Redesigning a nanobody against a Treponema VapC toxin

The surface this nanobody covers is built mostly from helices, with adjoining loops and a short stretch of strand, and it mixes nonpolar and charged side chains. It belongs to a Treponema VapC family toxin, part of a type II toxin-antitoxin system.

Target sequence: MNIVLDASAAIEMALNMKHASLFKEICANADCIFAPDIYPSEITNVFWKYRNFSSLDTTICEKGIEYCIELIDDFIHTKLLCNKAYKESIKYRHPVYDMFYLIVAQKYNAKLLTRDKKLAKISAEMNIEVISY

Starting nanobody: QVQLQESGGGLVQAGGSLRLSCTASGRLRGIFAMGWFRQAPGKEREFVATVRWSDGSTDYADSVKGRFTISRDNAKNTVYLQMNSLKPEDTAVYYCAAPLFTFLLREENFDYWGQGTQVTVSS

Co-folded model of the target and the binder:
């Protein structure tokens, strides 16, 4: 089974948070883990927030960024997906950045792993299998 | 689904050396580091050393720093612990362990464990 991993699920695993065990099991058995190429930027911003607003040590943040990026087998170029992402974001009234994850999931027949309940709801409406907590 | 197999333990005189090996097999997705822990009789298990697969970066417990060296062989999915200048207090069961999908290297975050190998250092 192919997986699309979003930033929220990746962080859940990397920091060994409450729901990490189930995401870890699914990812351990995955054939390929995909993400759109905006994922590294999103991960980096999350750790910037941890450093600046939660006083997480900068060396720990740097290692966390590196680990979260290493989780992904294949980054999908969003340059070729922009038109579809824009149209889907209008249709579902949801930010374009999140639509890249759903479009990649459709393209590769993948399950979406996310902690974002709004994204999970839209995923279900698009008939994309979703694992969320 | 991941199996860790230790080898290389045994009996050695104080001041001597041993080299432990740990080979990982199975589905290794999400294993980015491996490490060694040890447990002496009647004591809690303690951290010894870790190594990252990607860049070979290492970390050591203060009690073994300068005497022990951890290394890896990516082609064989194997980590080694070279133990030099062994002391009687190094006597313990040594466990290989690996964390899954996390970069946090505290003992509670290690998901996979080997069965352990006995190291005995005589005076």
């Amino acid at each position: 089974m192919n997986i699309v991993l979003d930033a929220s699920a990746a962080i859940e695993m990397a920091l060994n948070m409450k729901h990490a065990s189930l995401f870890k099991e699914i990812c351990a058995n995955a054939d390929c883990i995909f993400a759109p190429d905006i994922y590294p930027s999103e991960i980096t911003n999350v750790f910037w927030k941890y450093r600046n607003f939660s006083s997480l040590d900068t060396t720990i943040c740097e290692k966390g960024i590196e680990y979260c990026i290493e989780l992904i087998d294949d980054f999908i170029h969003t340059k070729l997906l922009c038109n579809k992402a824009y149209k889907e974001s209008i249709k579902y009234r949801h930010p374009v950045y999140d639509m890249f994850y759903l479009i990649v999931a459709q393209k590769y027949n993948a399950k979406l792993l996310t902690r974002d309940k709004k994204l999970a709801k839209i995923s279900a409406e698009m008939n994309i299998e979703v694992i969320s907590y | 689904q991941v199996q860790l197999q230790e080898s290389g333990g045994g009996l050695v005189q104080a001041g001597g050396s041993l080299r432990l090996s740990c080979t990982a097999s199975g589905r290794l997705r999400g294993i980015f580091a491996m490490g060694w822990f040890r447990q002496a009789p009647g004591k809690e298990r303690e951290f010894v050393a870790t190594v990252r697969w990607s860049d070979g970066s290492t970390d050591y417990a203060d009690s073994v720093k300068g005497r022990f060296t951890i290394s890896r062989d990516n082609a064989k999915n194997t980590v080694y612990l070279q133990m030099n200048s062994l002391k009687p207090e190094d006597t313990a069961v040594y466990y290989c362990a690996a964390p899954l999908f996390t970069f946090l290297l505290r003992e509670e975050n290690f998901d996979y464990w080997g069965q352990g190998t006995q190291v005995t250092v005589s005076s």

All structures and binding outcomes here come from computational prediction, and none is measured. Numbering is sequential along each chain, with no antibody scheme. Each variant is made from the reference, the best design so far, and compared with it.

1. Problem: Is the R52W/F103L variant a poorer binder than the starting design? Solution: No, it is predicted to be a better binder, and becomes the reference. In CDR2, Arg52 forms salt bridges with target Glu66 and Glu70, whereas Trp52 lies against target Lys63 and Tyr67. In CDR3, Leu103 keeps most of the phenylalanine's contacts, reaches target Phe47 and adds a backbone hydrogen bond to target Ala14. Better nonpolar fit at either site may outweigh the lost salt bridges.

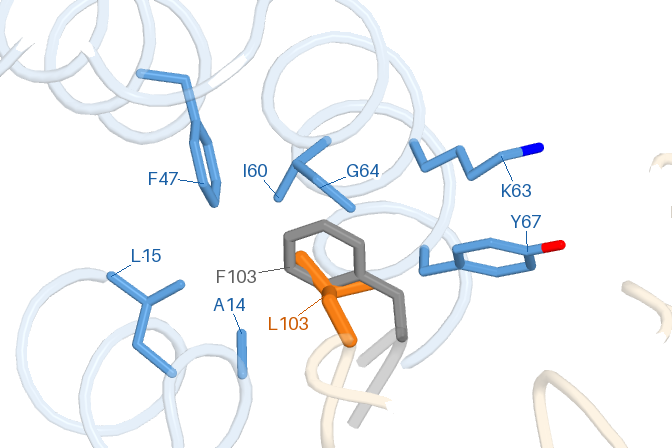
F103L, with the old side chain gray, the new one orange, and target residues including Ala14, Phe47 and Tyr67 blue. Throughout, dashed lines are the polar contacts of just the one model drawn; the description keeps to bonds found in a majority of the models.

2. Problem: Does the nanobody bind worse than the reference after R27Y/W52Y? Solution: Yes, it is predicted to bind far worse. Arg27 in CDR1 touches target Asn29 and hydrogen-bonds to the neighboring Ala30 backbone, while Tyr27 only grazes that loop. Tyr52 keeps the tryptophan's partners, but binder Leu103 loses target Phe47 and Ile60. Losing the arginine's hold is a plausible cause, though the smaller ring at 52 may contribute.

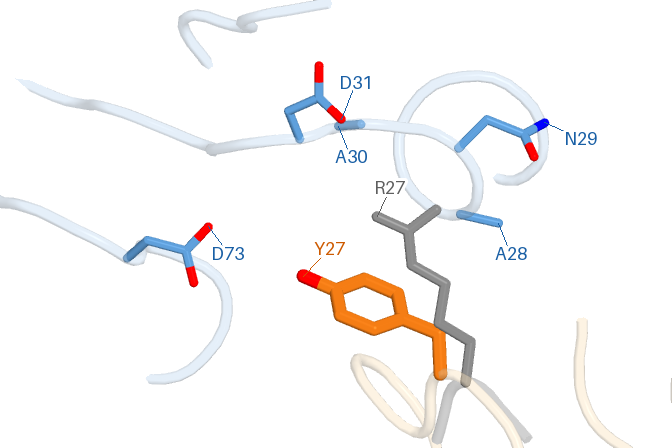
R27Y beside target Asn29, Ala30, Asp31 and Asp73.

3. Problem: Is the L100F/F101I variant a stronger or weaker binder than the reference? Solution: Stronger, by prediction, and both replacements are carried forward. In CDR3, Phe100 keeps the backbone hydrogen bond to target Lys24 and takes over the packing on target Lys24, Cys27 and Ala28 from binder Phe101. Ile101 retains target Met13 and Leu71. Two side chains now share this largely nonpolar patch, perhaps fitting it more comfortably.

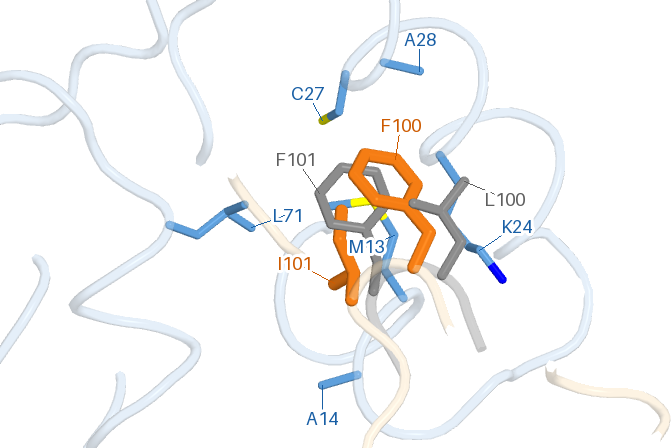
L100F/F101I with target Met13, Lys24, Cys27, Ala28 and Leu71.

4. Problem: Does the F32W/L103I variant lose affinity for the target? Solution: Yes, predicted affinity falls. In CDR1, Phe32 rests on target Tyr67 and Glu70; Trp32 covers target Ala14, Tyr67 and Leu71. Ile103 trades packing on target Ala14 and Tyr67 for Leu15, Phe47 and Ile60, and binder Asp111 loses its salt bridge to target Lys24. Isoleucine branches close to the backbone, which may suit this site less well.

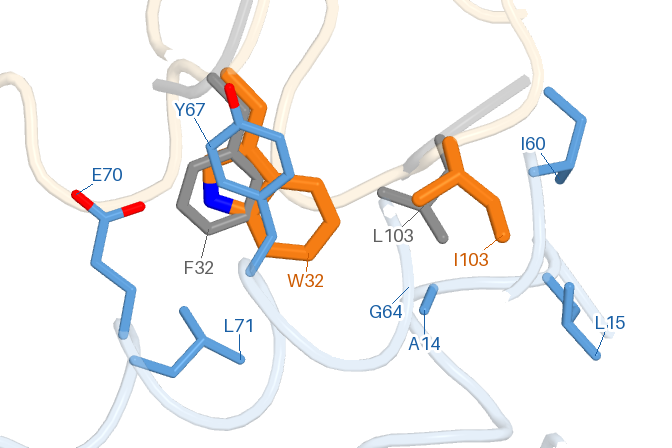
F32W/L103I with target Ala14, Leu15, Ile60, Tyr67 and Leu71.

5. Problem: After D55S/N109I, does the nanobody bind more or less avidly? Solution: Less avidly, the prediction suggests. Ser55 in CDR2 gives up the aspartate's salt bridge to target Lys63. Ile109 in CDR3 still touches target Asn16 but cannot replace the asparagine's hydrogen bond. Binder Ser54 and Ser57 also lose hydrogen bonds, and extra CDR3 packing apparently fails to make up for these polar losses.

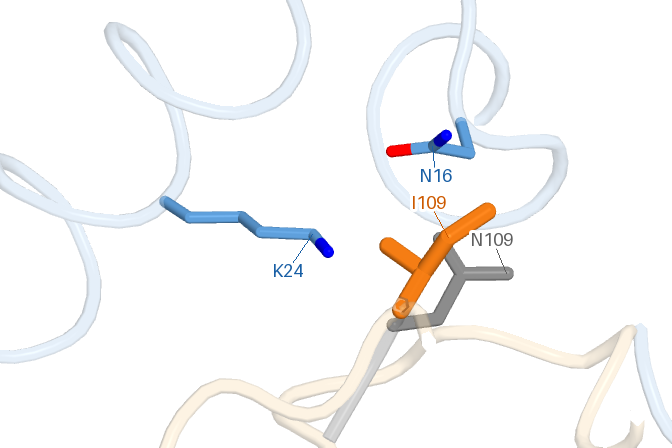
N109I near target Asn16 and Lys24.

6. Problem: Is the L104F/D111G variant a poorer binder than the reference? Solution: Yes, it is modelled as a poorer binder. In CDR3, Phe104 meets target Leu15 just as leucine does, so the larger ring finds no new partner. Gly111 drops the salt bridge to target Lys24 and makes no lasting contact. That loss, a more flexible loop or the added bulk could be responsible.

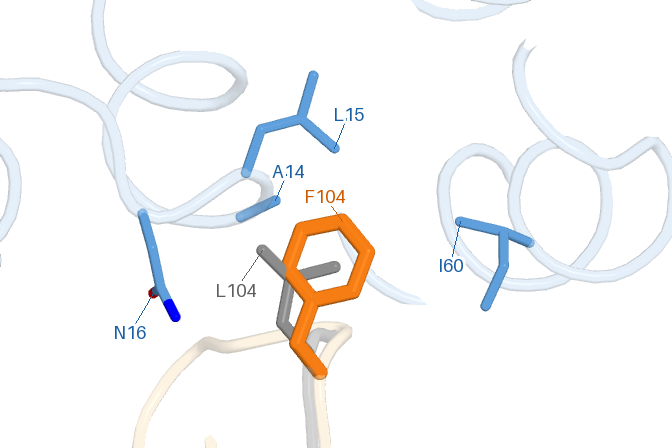
L104F with target Ala14, Leu15, Asn16 and Ile60.

7. Problem: Does the nanobody bind worse after S54R/S57N? Solution: No, it is expected to bind about the same, and the reference stands. In CDR2, Arg54 exchanges the serine's hydrogen bonds with target Glu66 and Tyr67 for salt bridges to target Glu66 and Glu70. Asn57 loses the hydrogen bond to target Lys63. The gains and losses may simply cancel.

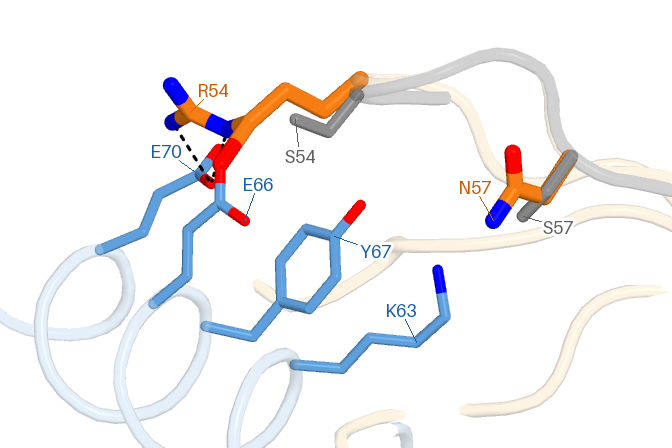
S54R/S57N with target Lys63, Glu66, Tyr67 and Glu70.

8. Problem: Is the R29E/D111V variant a stronger or weaker binder than the reference? Solution: Far weaker, by prediction, with no reliable placement on the target. In the reference, Arg29 of CDR1 hydrogen-bonds to the target backbone at Cys27 and Ala30 and pairs with target Asp73, while binder Asp111 pairs with target Lys24. Glutamate would probably be repelled by that aspartate and those backbone oxygens, and valine cannot form a salt bridge.

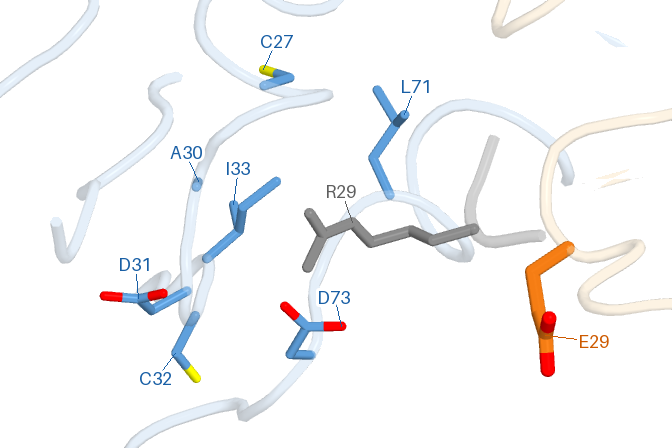
R29E with target Cys27, Ala30, Ile33 and Asp73.

9. Problem: Does the G30R/L103M variant lose affinity? Solution: Yes, the computed loss is large, and no trustworthy bound arrangement emerges. In the reference, Gly30 of CDR1 only brushes target Leu71, and binder Leu103 nestles against target Ala14, Gly64 and Tyr67. Arginine might crowd or reshape CDR1, and flexible methionine might fit less well, but there are no dependable new contacts to check.

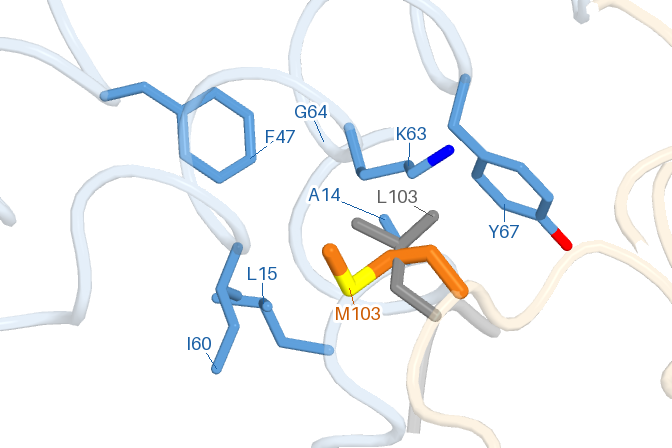
L103M with target Ala14, Phe47, Gly64 and Tyr67.

10. Problem: After R29Y/D55W, is binding more or less avid? Solution: Less avid, as modelled. Tyr29 keeps contact with target Ile33 and bonds to the target backbone at Leu71, but forfeits the arginine's original hydrogen bonds and its salt bridge to target Asp73. Trp55 spreads over target Glu62, Lys63, Glu66 and Tyr67 at the cost of the salt bridge to that lysine. Aromatic packing seems a poor exchange for these charge pairs.

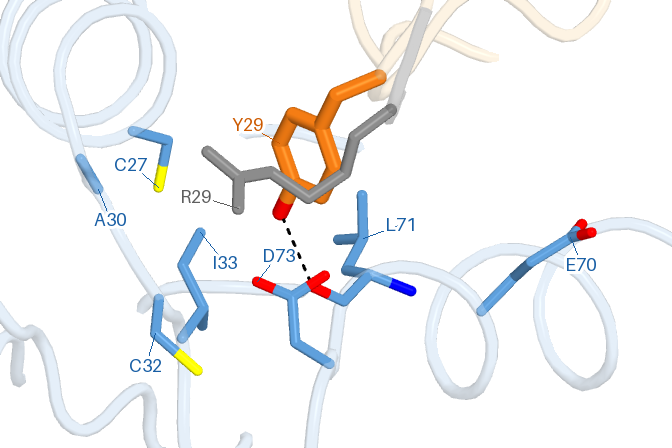
R29Y with target Cys27, Ile33, Leu71 and Asp73.

11. Problem: Is the G30P/N109S variant a poorer binder than the reference? Solution: Yes, it is predicted to be much poorer. Pro30 gains contact with target Glu70, but the shorter Ser109 loses the hydrogen bond to target Asn16, and binder Ser54 lets go of target Glu66 and Tyr67. Proline restricts the backbone far more than glycine, so it may alter how the nanobody sits.

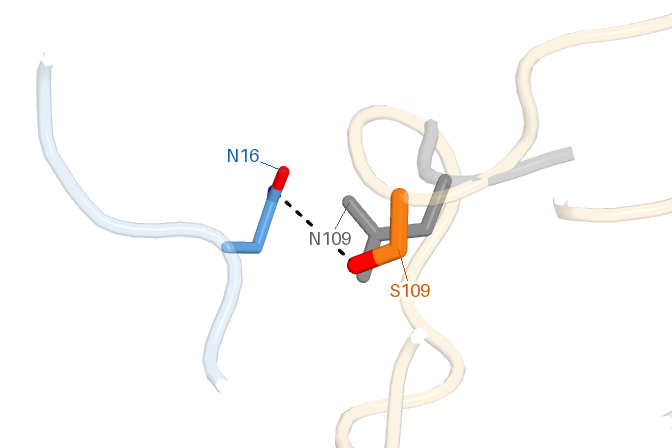
N109S beside target Asn16.

12. Problem: Does the nanobody bind worse after F32L/L103H? Solution: Yes, far worse in the prediction, which leaves its position on the target uncertain. Leu32 removes the ring that lies against target Tyr67 and Glu70. His103 would bring a polar ring into the leucine's largely nonpolar site by target Ala14, Gly64 and Tyr67. Either could be costly, and this variant cannot separate them.

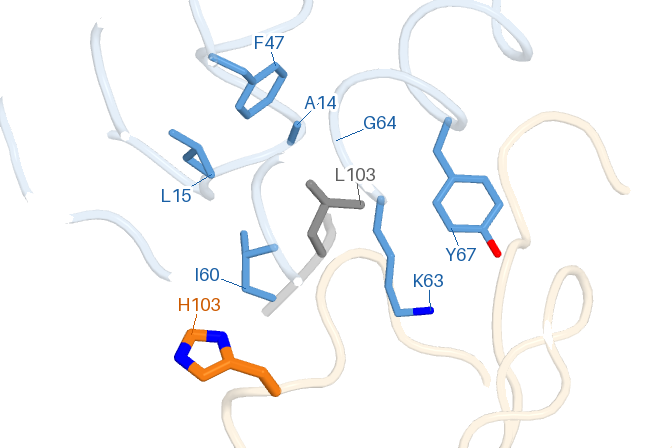
L103H, laid onto the reference pose, with target Ala14, Phe47, Gly64 and Tyr67.

13. Problem: Is the F32W/S57D variant a stronger or weaker binder than the reference? Solution: Stronger, as computed, and it becomes the new reference. Trp32 leaves target Glu70, adds target Ala14 and Leu71, and gains a backbone hydrogen bond to target Tyr67. Asp57 turns the serine's hydrogen bond with target Lys63 into a salt bridge, although binder Asp111 loses its own. Since variant 4 also carries Trp32, the difference between them points to a helpful Asp57, a harmful Ile103, or both.

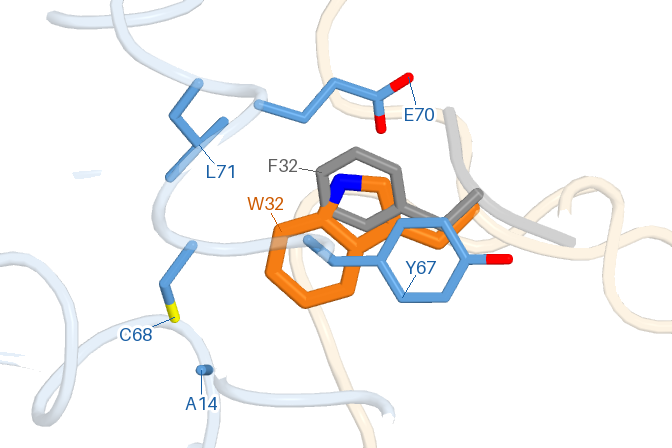
F32W with target Ala14, Tyr67, Glu70 and Leu71.

14. Problem: Does the G30D/F100D variant lose affinity? Solution: Yes, predicted affinity drops sharply, and no convincing complex forms. Asp100 removes the ring covering target Lys24 and Ala28, while Asp30 puts a charge where glycine skims target Leu71. Carboxylates are costly to strip of water against nonpolar surfaces, which may explain the result despite the nearby lysine.

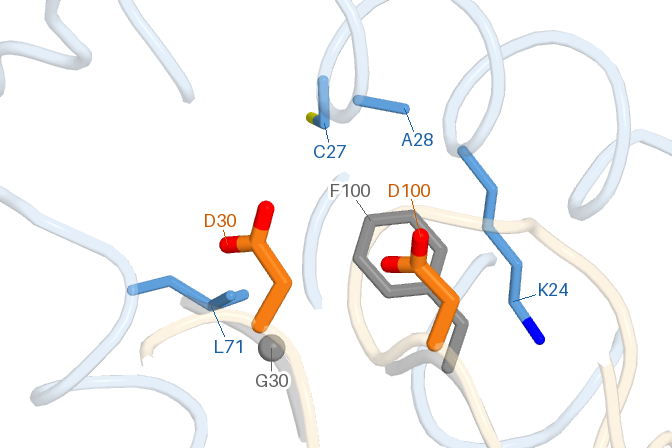
G30D/F100D, laid onto the reference pose, with target Lys24, Cys27, Ala28 and Leu71.

15. Problem: After R27K/W32Y, does the nanobody bind more or less avidly? Solution: Less avidly, it seems from the model. Lys27 keeps the hydrogen bond to the target backbone at Ala30 but loses the one at Asp31. Tyr32 bonds to the target backbone at Tyr67 and Leu71, yet gives up packing on target Ala14 and Leu71. Arginine's forked tip and tryptophan's broad ring may each span more of this surface.

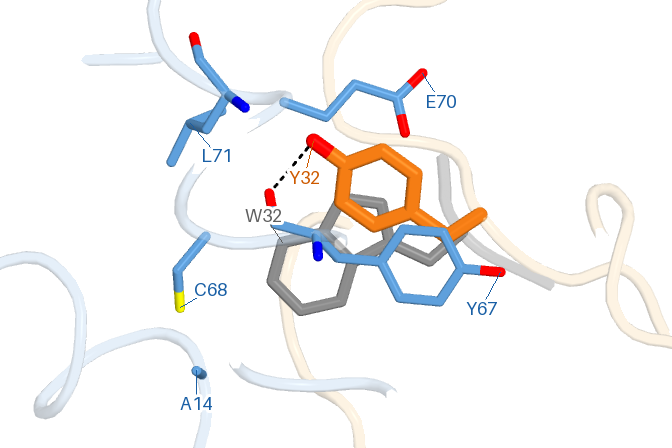
W32Y with target Ala14, Tyr67, Glu70 and Leu71.

16. Problem: Is the G30Y/W52R variant a poorer binder than the reference? Solution: Yes, it is computed to be far poorer. Tyr30 reaches target Ile33 and Leu71, but binder Arg29 loses target Cys27 and Ile33, as though displaced. Arg52 gives up the tryptophan's contact with target Tyr67 and brings positive charge close to target Lys63 without recovering its original salt bridges. Crowding and repulsion may both contribute.

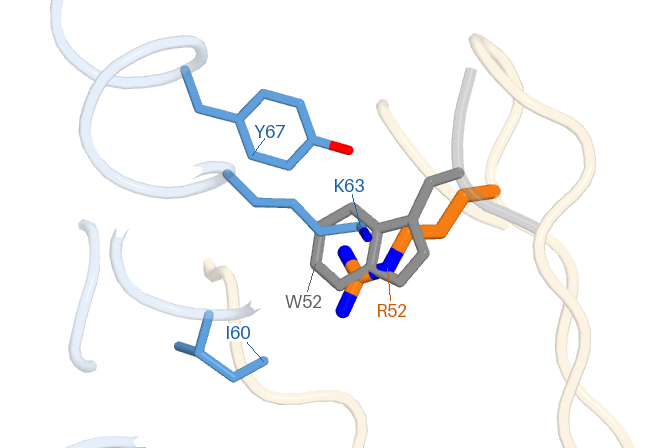
W52R with target Ile60, Lys63 and Tyr67.

17. Problem: Does the nanobody bind worse after R29K/W32F? Solution: Yes, it is expected to bind worse. Lys29 preserves the salt bridge to target Asp73 but leaves target Cys27, Ala30 and Ile33 for Leu71. Phe32 loses target Ala14 and the backbone hydrogen bond to target Tyr67. Charge alone may be insufficient at position 29, though the smaller ring could also account for the decline.

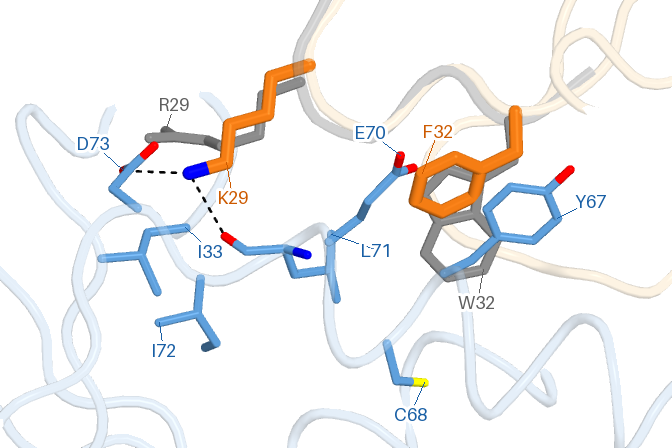
R29K/W32F with target Ile33, Tyr67, Leu71 and Asp73.

18. Problem: Is the I101V/L103I variant a stronger or weaker binder than the reference? Solution: Weaker, according to the prediction. Val101 keeps target Met13 and Leu71 but no longer reaches target Lys24. Ile103 gains target Leu15 while losing packing on target Ala14 and Lys63. The similar shift in variant 4 suggests that leucine's shape fits better, although isoleucine is never tried alone.

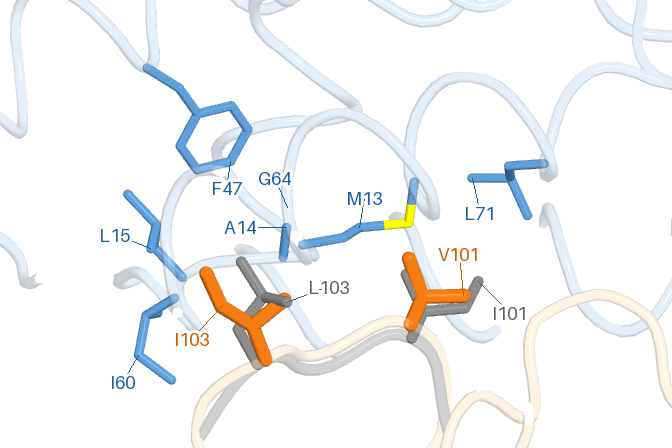
I101V/L103I with target Met13, Ala14, Leu15, Phe47 and Leu71.

The best design is variant 13, which carries F32W/R52W/S57D/L100F/F101I/F103L. It is predicted to bind far better than the starting nanobody, with a confidently modelled interface.

Final sequence: QVQLQESGGGLVQAGGSLRLSCTASGRLRGIWAMGWFRQAPGKEREFVATVWWSDGDTDYADSVKGRFTISRDNAKNTVYLQMNSLKPEDTAVYYCAAPFITLLLREENFDYWGQGTQVTVSS

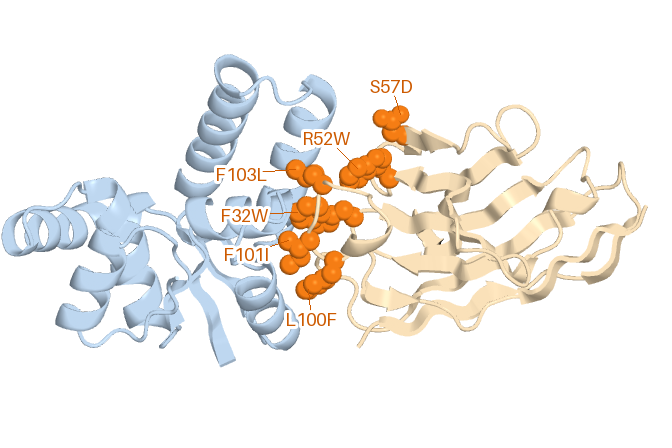
The whole final complex, with the target pale blue, the binder pale orange and side chains that differ from the start as orange spheres.

Because replacements come in pairs, preferences at single positions remain inferences. The predictions favor a nonpolar center: binder Phe100 over target Lys24 and Ala28, binder Ile101 against target Met13 and Leu71, and binder Leu103 among target Ala14, Phe47, Ile60 and Gly64. They also favor broad tryptophan rings at binder positions 32 and 52, both against target Tyr67.

Around that center, they favor matched polar groups. Binder Arg27 and Arg29 hold the target backbone around Ala30, and the latter also pairs with target Asp73. Binder Asp55 and Asp57 meet target Lys63, and binder Asn109 hydrogen-bonds to target Asn16. The predictions argue against replacing binder Gly30 or either arginine, putting a carboxylate at 100, using isoleucine, methionine or histidine at 103, restoring positive charge at 52, or trading the salt bridges at 29 and 55 for aromatic bulk.